Variants of a helical minibinder against a ketosteroid isomerase-like protein

Target, a ketosteroid isomerase-like protein from Actinomycetospora: MSVRELIEKNLESWNAKDQAGWSALFADDATLSGPGGLRGSGPEMVATFYRLWQDAFPDNQCRAVRIVDGGSSGVLEAVFEGTHTETLRAPSGDVQATGRRVSVPFVNVCELSGDRYTDFVLYFDQVELLTQLGLIGAPVG

Starting binder, 88 residues: SKDQEKLFNVVKDIDEQMEEVKEEVGGNPEAEYLASKIQLKWLKRIIERFGDVIAKMSKEEREEIERIHKDAEETVARLKKKLEELAN

Modelled complex:
Amino acid sequence: MSVRELIEKNLESWNAKDQAGWSALFADDATLSGPGGLRGSGPEMVATFYRLWQDAFPDNQCRAVRIVDGGSSGVLEAVFEGTHTETLRAPSGDVQATGRRVSVPFVNVCELSGDRYTDFVLYFDQVELLTQLGLIGAPVG
Amino acid sequence: SKDQEKLFNVVKDIDEQMEEVKEEVGGNPEAEYLASKIQLKWLKRIIERFGDVIAKMSKEEREEIERIHKDAEETVARLKKKLEELAN
Repeated sequence: MSVRELIEKNLESWNAKDQAGWSALFADDATLSGPGGLRGSGPEMVATFYRLWQDAFPDNQCRAVRIVDGGSSGVLEAVFEGTHTETLRAPSGDVQATGRRVSVPFVNVCELSGDRYTDFVLYFDQVELLTQLGLIGAPVG
Repeated sequence: SKDQEKLFNVVKDIDEQMEEVKEEVGGNPEAEYLASKIQLKWLKRIIERFGDVIAKMSKEEREEIERIHKDAEETVARLKKKLEELAN
């Protein structure tokens, strides 16, 4: 299975809200990370990463913009769209539901072995997310 | 202030993320270039959008943001050149 096919399965299971199917894409010792000190390994971290976003934005969908297949590594450029209707339980602290809809570009960098993710890193502009949630002021000029 | 601190920490986080990208996918120049180019776009947008907040930061913080921005530009330029060389 190519890294492109794995990324496509990731998007399919994520958007279908299939936690078991999404979690099965990860190796038992997979490392996951994201902004703000979000980092861990193993099945508990996979579940934590999934719930962090899916609980806070239950209507969310991720839409692919571009996939780079590097063999055993890859990059997904995508957009996360959803409505913040539940608490976002980030490592930096809980963010109570704002009711705001967001459309936040992100990059997921990954590595695979044995048809499963071994490294899975989420990157996004935290200022863009906070601005769209109404938690940081809009710029002037 | 809290906005100043949040903003500075996000800029520092982007700097760390660009180093992580090199570690994670450095053997794949196309993947590294795409990720790094996007991170540079985010950094430029932050600097452009929040110039007033940055102007109120300490001299040391402003200089660090400028260093991070310059380093990010150099990284993307290096990767672009590497990809051009590999295409030939």

The site spans a face of the target's sheet, including Val68, Val75, Val107, Val109 and Tyr123, and continues onto a helix bearing Gln126, Val127 and Glu128. The binder lays its first two helices across this surface. Each variant is ranked against the parent sequence, meaning the best design up to that point. All structures and binding effects described here are predicted, not measured.

1. Taken on its own, Ile38→Val appears binding-neutral in the prediction. Either side chain rests against target Glu77 and Val107 from the binder's second helix, so the extra methyl group of isoleucine seems to add little. Ile38 stays.

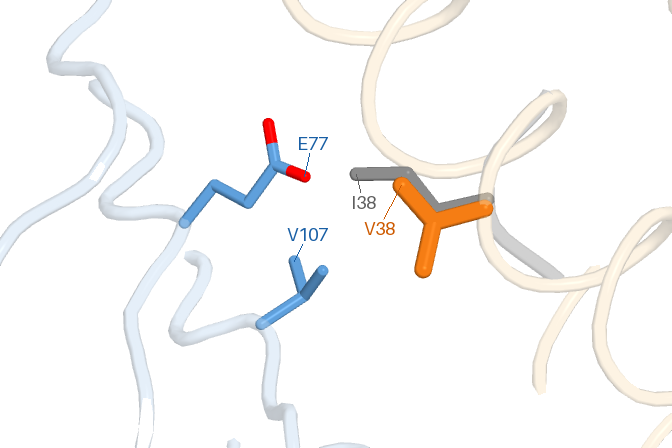
Ile38→Val beside target Glu77 and Val107, with the old side chain gray, the new one orange and target residues blue. Dashes in these pictures mark polar contacts in a single prediction; a bond that most other predictions lack is treated as absent in the text.

2. Carrying Asp13→Glu/Glu24→Lys, the binder is predicted to be far stronger than the parent sequence. On the first helix, Glu13 keeps the hydrogen bond to target Gln126 and also reaches the target's Pro35 and Gly36, bonding to the latter's backbone. Binder Glu24 sits near the like charges of target Glu111 and Asp119, whereas lysine forms a salt bridge with Asp119. Longer reach and charge reversal could both contribute, and both mutations are carried forward.

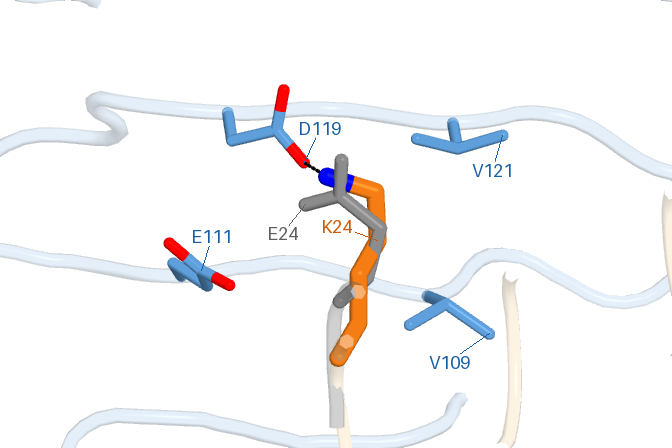
Glu24→Lys with target Val109, Glu111, Asp119 and Val121.

3. Glu13→Phe/Glu20→Asp/Lys24→Ala is predicted to weaken binding greatly and is dropped. No reliable bound structure emerges. Phenylalanine cannot make the hydrogen bonds of binder Glu13, alanine cannot pair with target Asp119, and aspartate may fall short of the bond from binder Glu20 to target Tyr123. Any of these could matter.

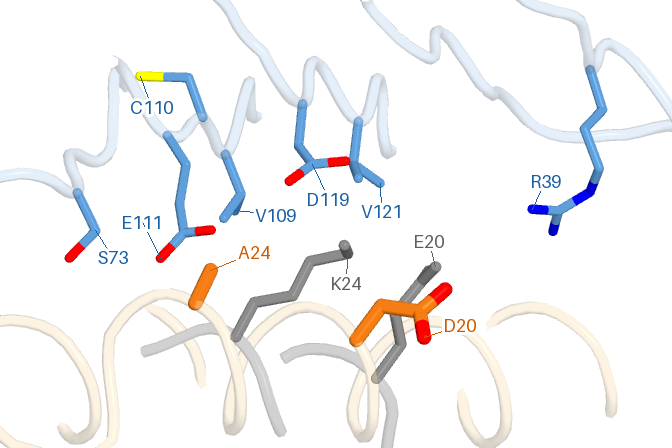
Lys24→Ala and Glu20→Asp, with target residues including Arg39, Glu111, Asp119 and Val121.

4. For Glu13→Met/Leu34→Val, the expected outcome is looser binding. Methionine touches target Gln126 but gives up the glutamate's hydrogen bonds. On the second helix, valine stays against target Arg66 and trades the target's Val75 and Glu77 for Val68. The cost cannot be assigned to either mutation, and neither is kept.

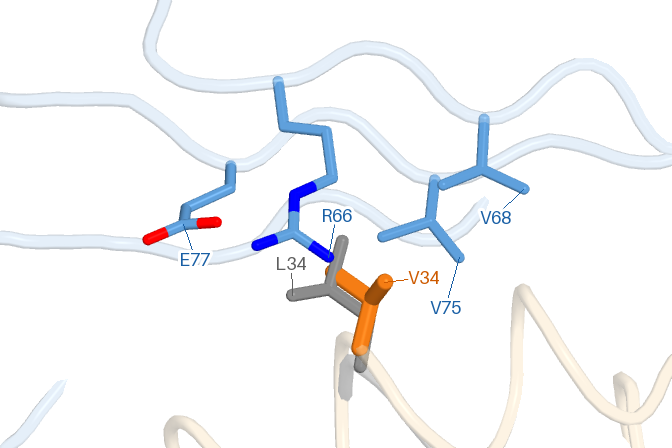
Leu34→Val with target Arg66, Val68, Val75 and Glu77.

5. In predicted binding, Ala31→Glu is a large improvement over the parent sequence. Near the start of the second helix, alanine touches target Val68 and Val75. Glutamate keeps these contacts, extends to target Gly70 and Ser73, and hydrogen-bonds to that serine and the backbone of target Gly74. It probably fills spare room while finding partners for its carboxylate. This variant becomes the parent sequence.

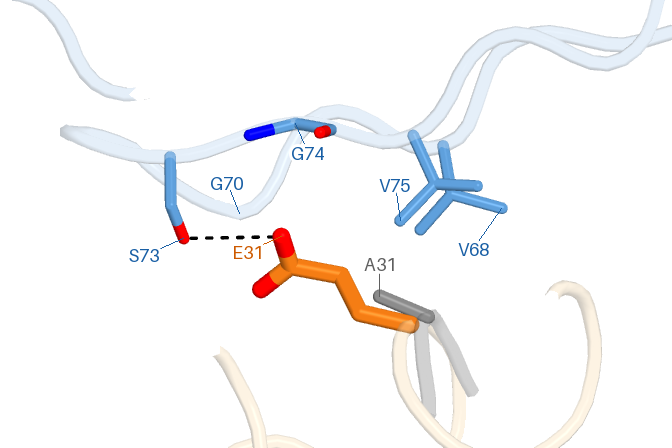
Ala31→Glu with target Val68, Gly70, Ser73, Gly74 and Val75.

6. By itself, Lys6→Ile appears to leave computed binding about the same. Lysine, early in the first helix, has no lasting partner, while isoleucine meets target Ile136. Binder Asp3 also gains contact with target Ile136 and the Gly137 backbone, but binder Arg45 loses its salt bridge to target Asp125. These changes may offset each other, and the variant is not adopted.

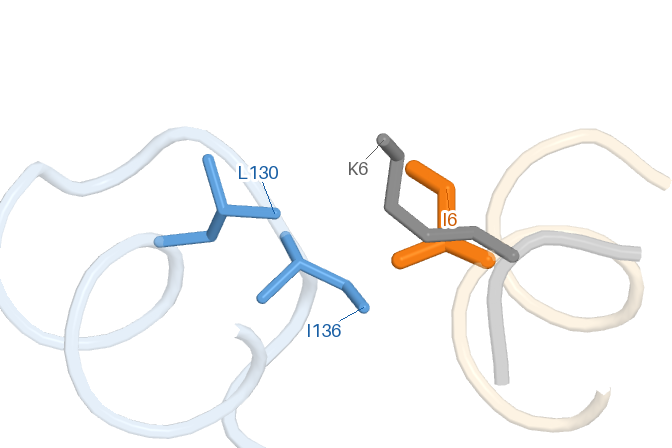
Lys6→Ile with target Leu130 and Ile136.

7. With Glu13→Leu/Glu20→Tyr/Glu30→Leu, the binder is expected to be much weaker, and the parent sequence stands. Its placement on the target is uncertain. The replaced glutamates bond to target Gly36 and Gln126 (Glu13), bond to target Tyr123 (Glu20) and lean on target Val68 (Glu30). Lost hydrogen bonding is a plausible cause, though no mutation is isolated.

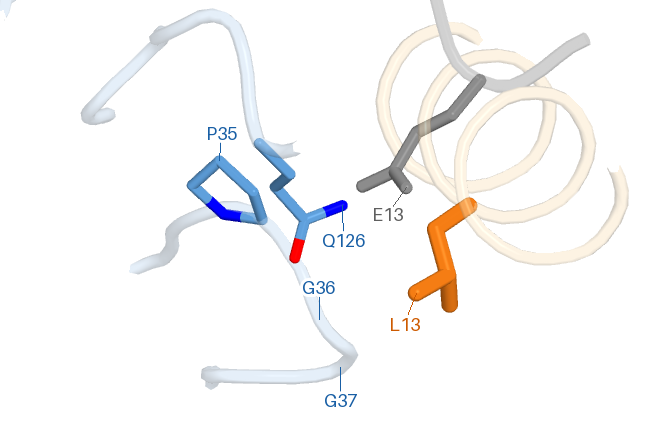
Glu13→Leu with target Pro35, Gly36, Gly37 and Gln126.

8. Glu31→Asp is computed to weaken binding sharply, and it yields no trustworthy complex. The charge is unchanged, but the side chain is a methylene shorter. The carboxylate may therefore be stranded beside target Val68 and Val75, short of the glutamate's bonds to target Ser73 and Gly74, a penalty that uncharged alanine would not pay. The mutation is dropped.

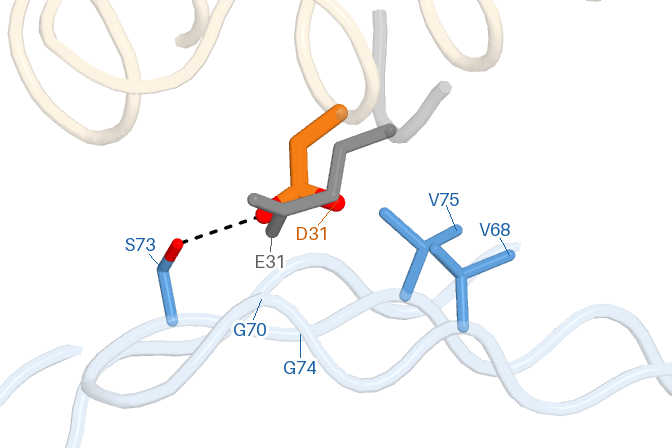
Glu31→Asp with target Val68, Gly70, Ser73, Gly74 and Val75.

9. For Lys24→Trp/Ile46→His, the prediction is a far looser binder. Tryptophan spreads over target Val109, Glu111, Asp119 and Val121 but forfeits the lysine's salt bridge. On the second helix, histidine retains the isoleucine's contacts with target Asp125 and Val127 and adds a hydrogen bond to Asp125. The lost charge pair, or a polar ring against that valine, may outweigh the additions. Neither mutation is kept.

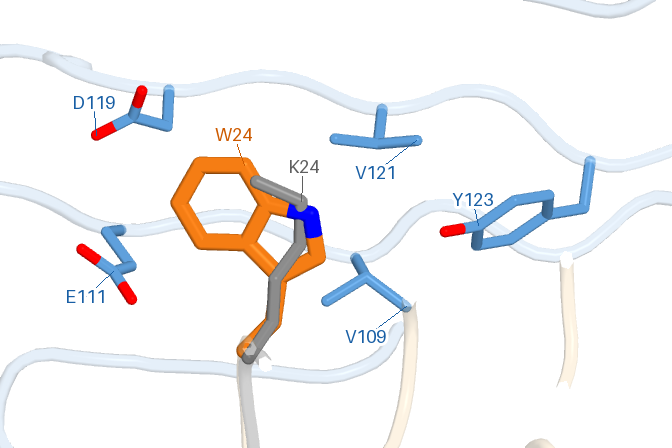
Lys24→Trp with target Val109, Glu111, Asp119, Val121 and Tyr123.

10. In modelled binding, Trp42→Met/Ile46→Met is a large step backward and is set aside. The tryptophan, on the second helix, covers target Phe106, Val107, Tyr123, Phe124 and Asp125, whereas methionine meets only the target's Asp125 and Gln126. Binder Met46 keeps target Val127 but not Asp125, and binder Glu13 loses its bond to target Gln126. Removing the broad ring is a likely cause, although it is not tested separately.

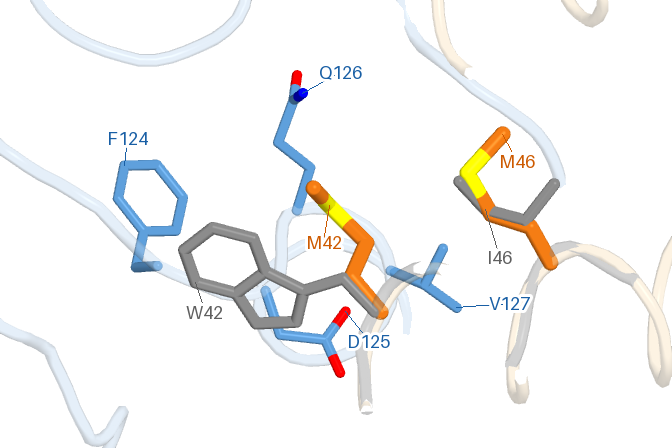
Trp42→Met/Ile46→Met with target Phe124, Asp125, Gln126 and Val127, the old binder overlaid on the new pose.

11. Taken together, Glu30→Asp/Leu34→Phe/Arg45→Ile appears to disfavor binding strongly in the prediction. No dependable structure shows why. Isoleucine cannot reproduce the salt bridges from Arg45, on the binder's second helix, to target Asp125 and Glu128. Phenylalanine might also crowd the leucine's place by target Arg66 and Val75, and aspartate might miss target Val68. The parent sequence is unchanged.

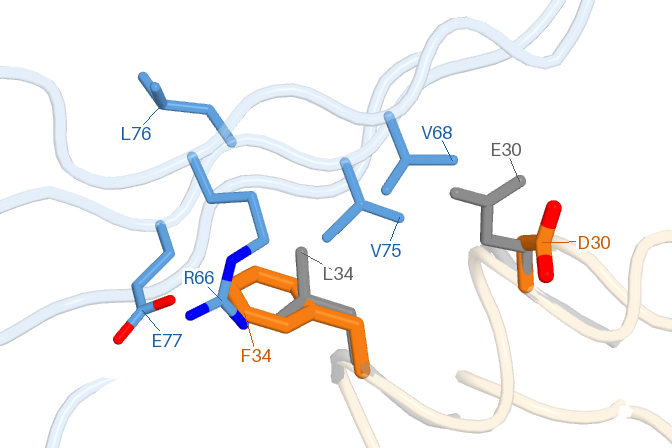
Leu34→Phe and Glu30→Asp near target Arg66, Val68, Val75 and Glu77, overlaid on the parent sequence's pose.

12. Carrying Asn28→Gln/Leu34→Lys, the binder is predicted to be far weaker, and its bound position is unresolved. Asn28, in the loop between the binder's first two helices, only grazes target Gly70. Leu34 is more engaged, and lysine there would bring a positive charge up to target Arg66. Repulsion is thus a reasonable but unproven explanation. Both mutations are dropped.

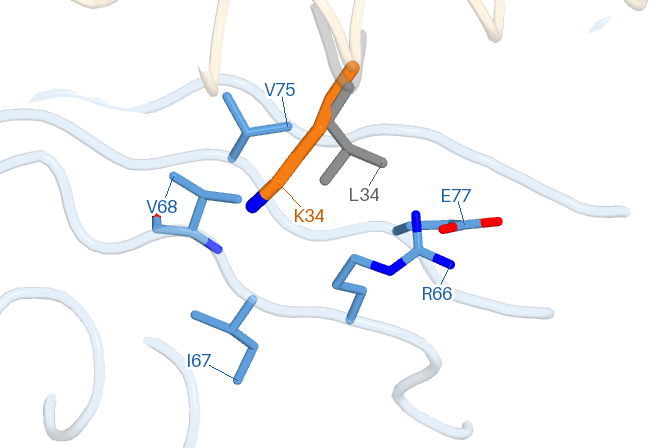
Leu34→Lys near target Arg66, Val68, Val75 and Glu77, overlaid on the parent sequence's pose.

13. Glu13→Asp/Glu31→His/Gln39→Ala is predicted to weaken binding severely and is not kept. With no convincing complex, the reasons are inferences. Aspartate may again fall short of target Gly36, as in the starting binder, and a rigid histidine ring may fit poorly beside target Ser73 and Gly74. Alanine removes a second-helix side chain that merely brushes target Tyr123.

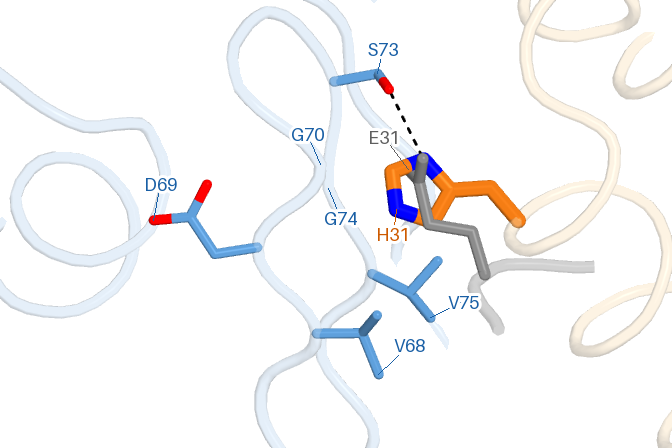
Glu31→His with target residues including Val68, Ser73, Gly74 and Val75.

14. For Lys6→Ile/Glu31→Leu/Gln39→Leu, the expected outcome is tighter binding, and this variant becomes the parent sequence. Leu31 gives up the glutamate's hydrogen bonds but nestles against target Val68, Gly70, Ser73, Gly74 and Val75. Leu39 packs against target Tyr123, and binder Asp3, Ile6 and Leu7 gather around target Ile136. Some packing by binder Lys24, Leu34 and Ile46 is lost. Since Lys6→Ile alone is about neutral, hydrophobic contact from one or both new leucines probably contributes, though their shares are unknown.

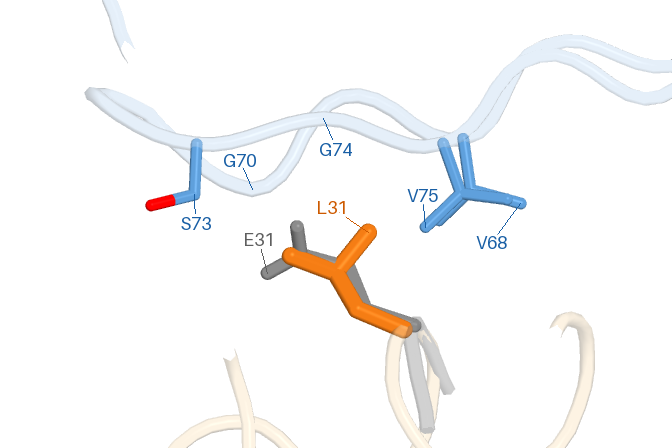
Glu31→Leu with target Val68, Gly70, Ser73, Gly74 and Val75.

15. In computed binding, Val25→Leu/Ala35→Leu is a step backward. Late in the first helix, Leu25 touches target Val109 just as valine does. On the second, Leu35 extends beyond target Val75 to Val107, Val109 and Tyr123. However, binder Glu30 leaves target Val68, and binder Leu31 leaves target Gly70 and Gly74. The added bulk may lift that end of the helix off the sheet. The smaller residues stay.

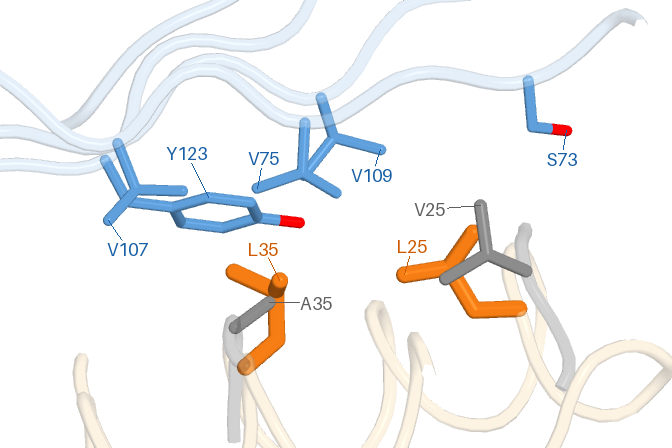
Val25→Leu/Ala35→Leu with target Ser73, Val75, Val107, Val109 and Tyr123.

16. Taken as a pair, Val21→Ile/Leu34→Glu appears neutral for predicted binding and is not adopted. Ile21, on the first helix, meets target Tyr123 as valine does. Glu34 forms a salt bridge with target Arg66 and keeps the leucine's contact with target Val68, but not Val75. Binder Lys37 also no longer sits close to that arginine. Better charge matching may balance the lost packing.

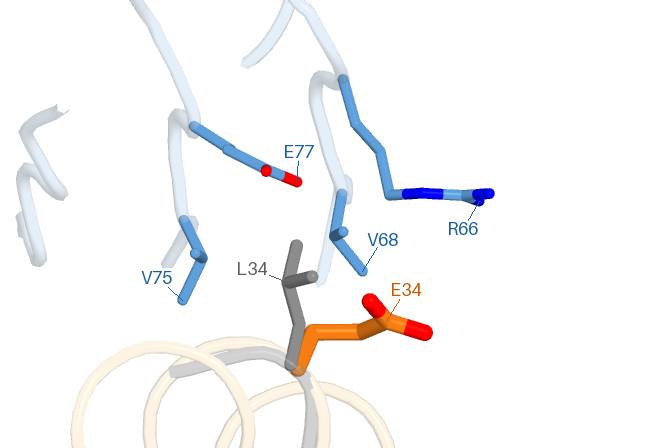
Leu34→Glu with target Arg66, Val68, Val75 and Glu77.

17. With Glu13→Lys, the binder is expected to be much weaker than the parent sequence. Lysine hardly reaches target Gln126, and the glutamate's hydrogen bonds and its packing against target Pro35 are gone. This single mutation suggests that length alone is insufficient and that the position needs a hydrogen-bond acceptor. Glu13 stays.

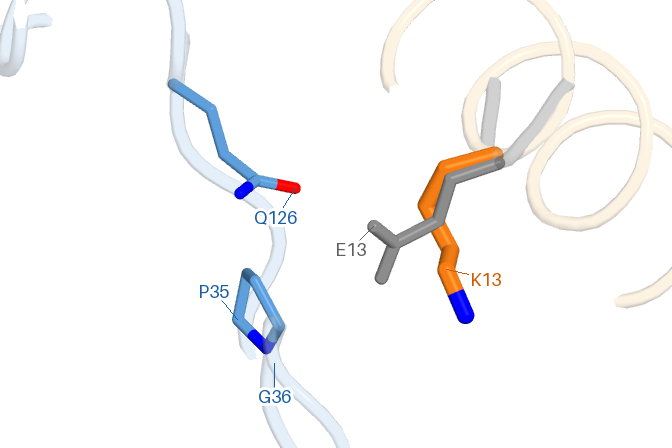
Glu13→Lys with target Pro35, Gly36 and Gln126.

18. Asp3→Glu/Glu13→Asp/Trp42→Ile is predicted to weaken binding greatly and is dropped. The model gives no firm placement. Isoleucine is unlikely to match the tryptophan's coverage of target Pro105 to Val107 and Tyr123 to Asp125, and aspartate shortens the reach toward target Gly36. Lengthening binder Asp3 could also disturb its bond to target Gly137. These effects cannot be separated.

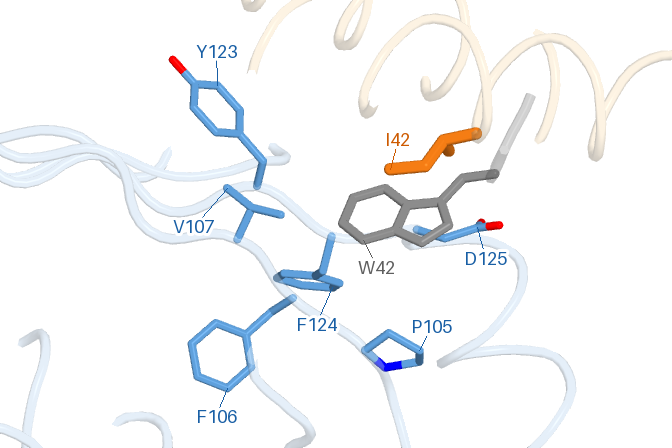
Trp42→Ile with target Pro105, Phe106, Val107, Tyr123, Phe124 and Asp125.

Variant 14 ranks best overall, with a confidently modelled interface and far better predicted binding than the starting binder. It differs from the start by Lys6→Ile/Asp13→Glu/Glu24→Lys/Ala31→Leu/Gln39→Leu.

Final binder: SKDQEILFNVVKEIDEQMEEVKEKVGGNPELEYLASKILLKWLKRIIERFGDVIAKMSKEEREEIERIHKDAEETVARLKKKLEELAN

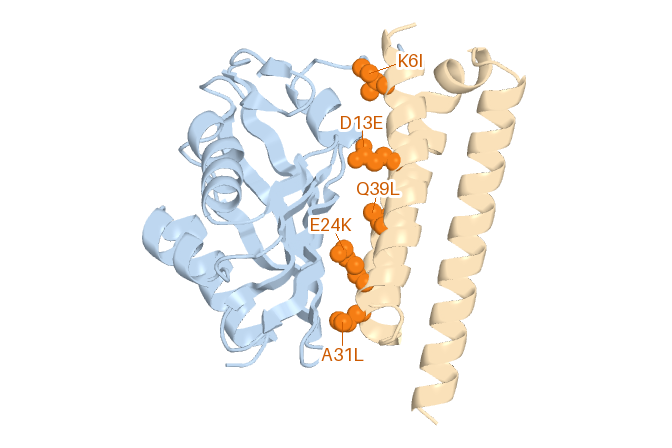
The whole final complex, with the target pale blue, the binder pale orange and side chains that differ from the start as orange spheres.

On the binder's first helix, the predictions favor well-matched polar residues: a glutamate at position 13, long enough to bond to both target Gln126 and the Gly36 backbone, and a lysine at 24 opposite target Asp119. In the final model, binder Glu20 also engages target Arg39 and Tyr123.

On the second helix, they favor filling the space at position 31, either with a glutamate that reaches hydrogen-bond partners or with leucine, which ranks best in company with binder Ile6 and Leu39. They also favor retaining the broad ring of Trp42, the hydrophobic Ile46 against target Val127, and Arg45 opposite target Asp125 and Glu128. Support for these last three, as for Lys24, comes only from combined mutations.

The predictions leave some latitude for lysine or isoleucine at binder position 6, valine at 38, and isoleucine at 21 paired with glutamate at 34. They most directly disfavor lysine at 13 and aspartate at 31. With less certainty about the individual cause, they also argue against aspartate or hydrophobic residues at 13, an acid at 24, lysine at 34 beside target Arg66, and enlarging 25 and 35 together, which adds contacts locally while losing others nearby.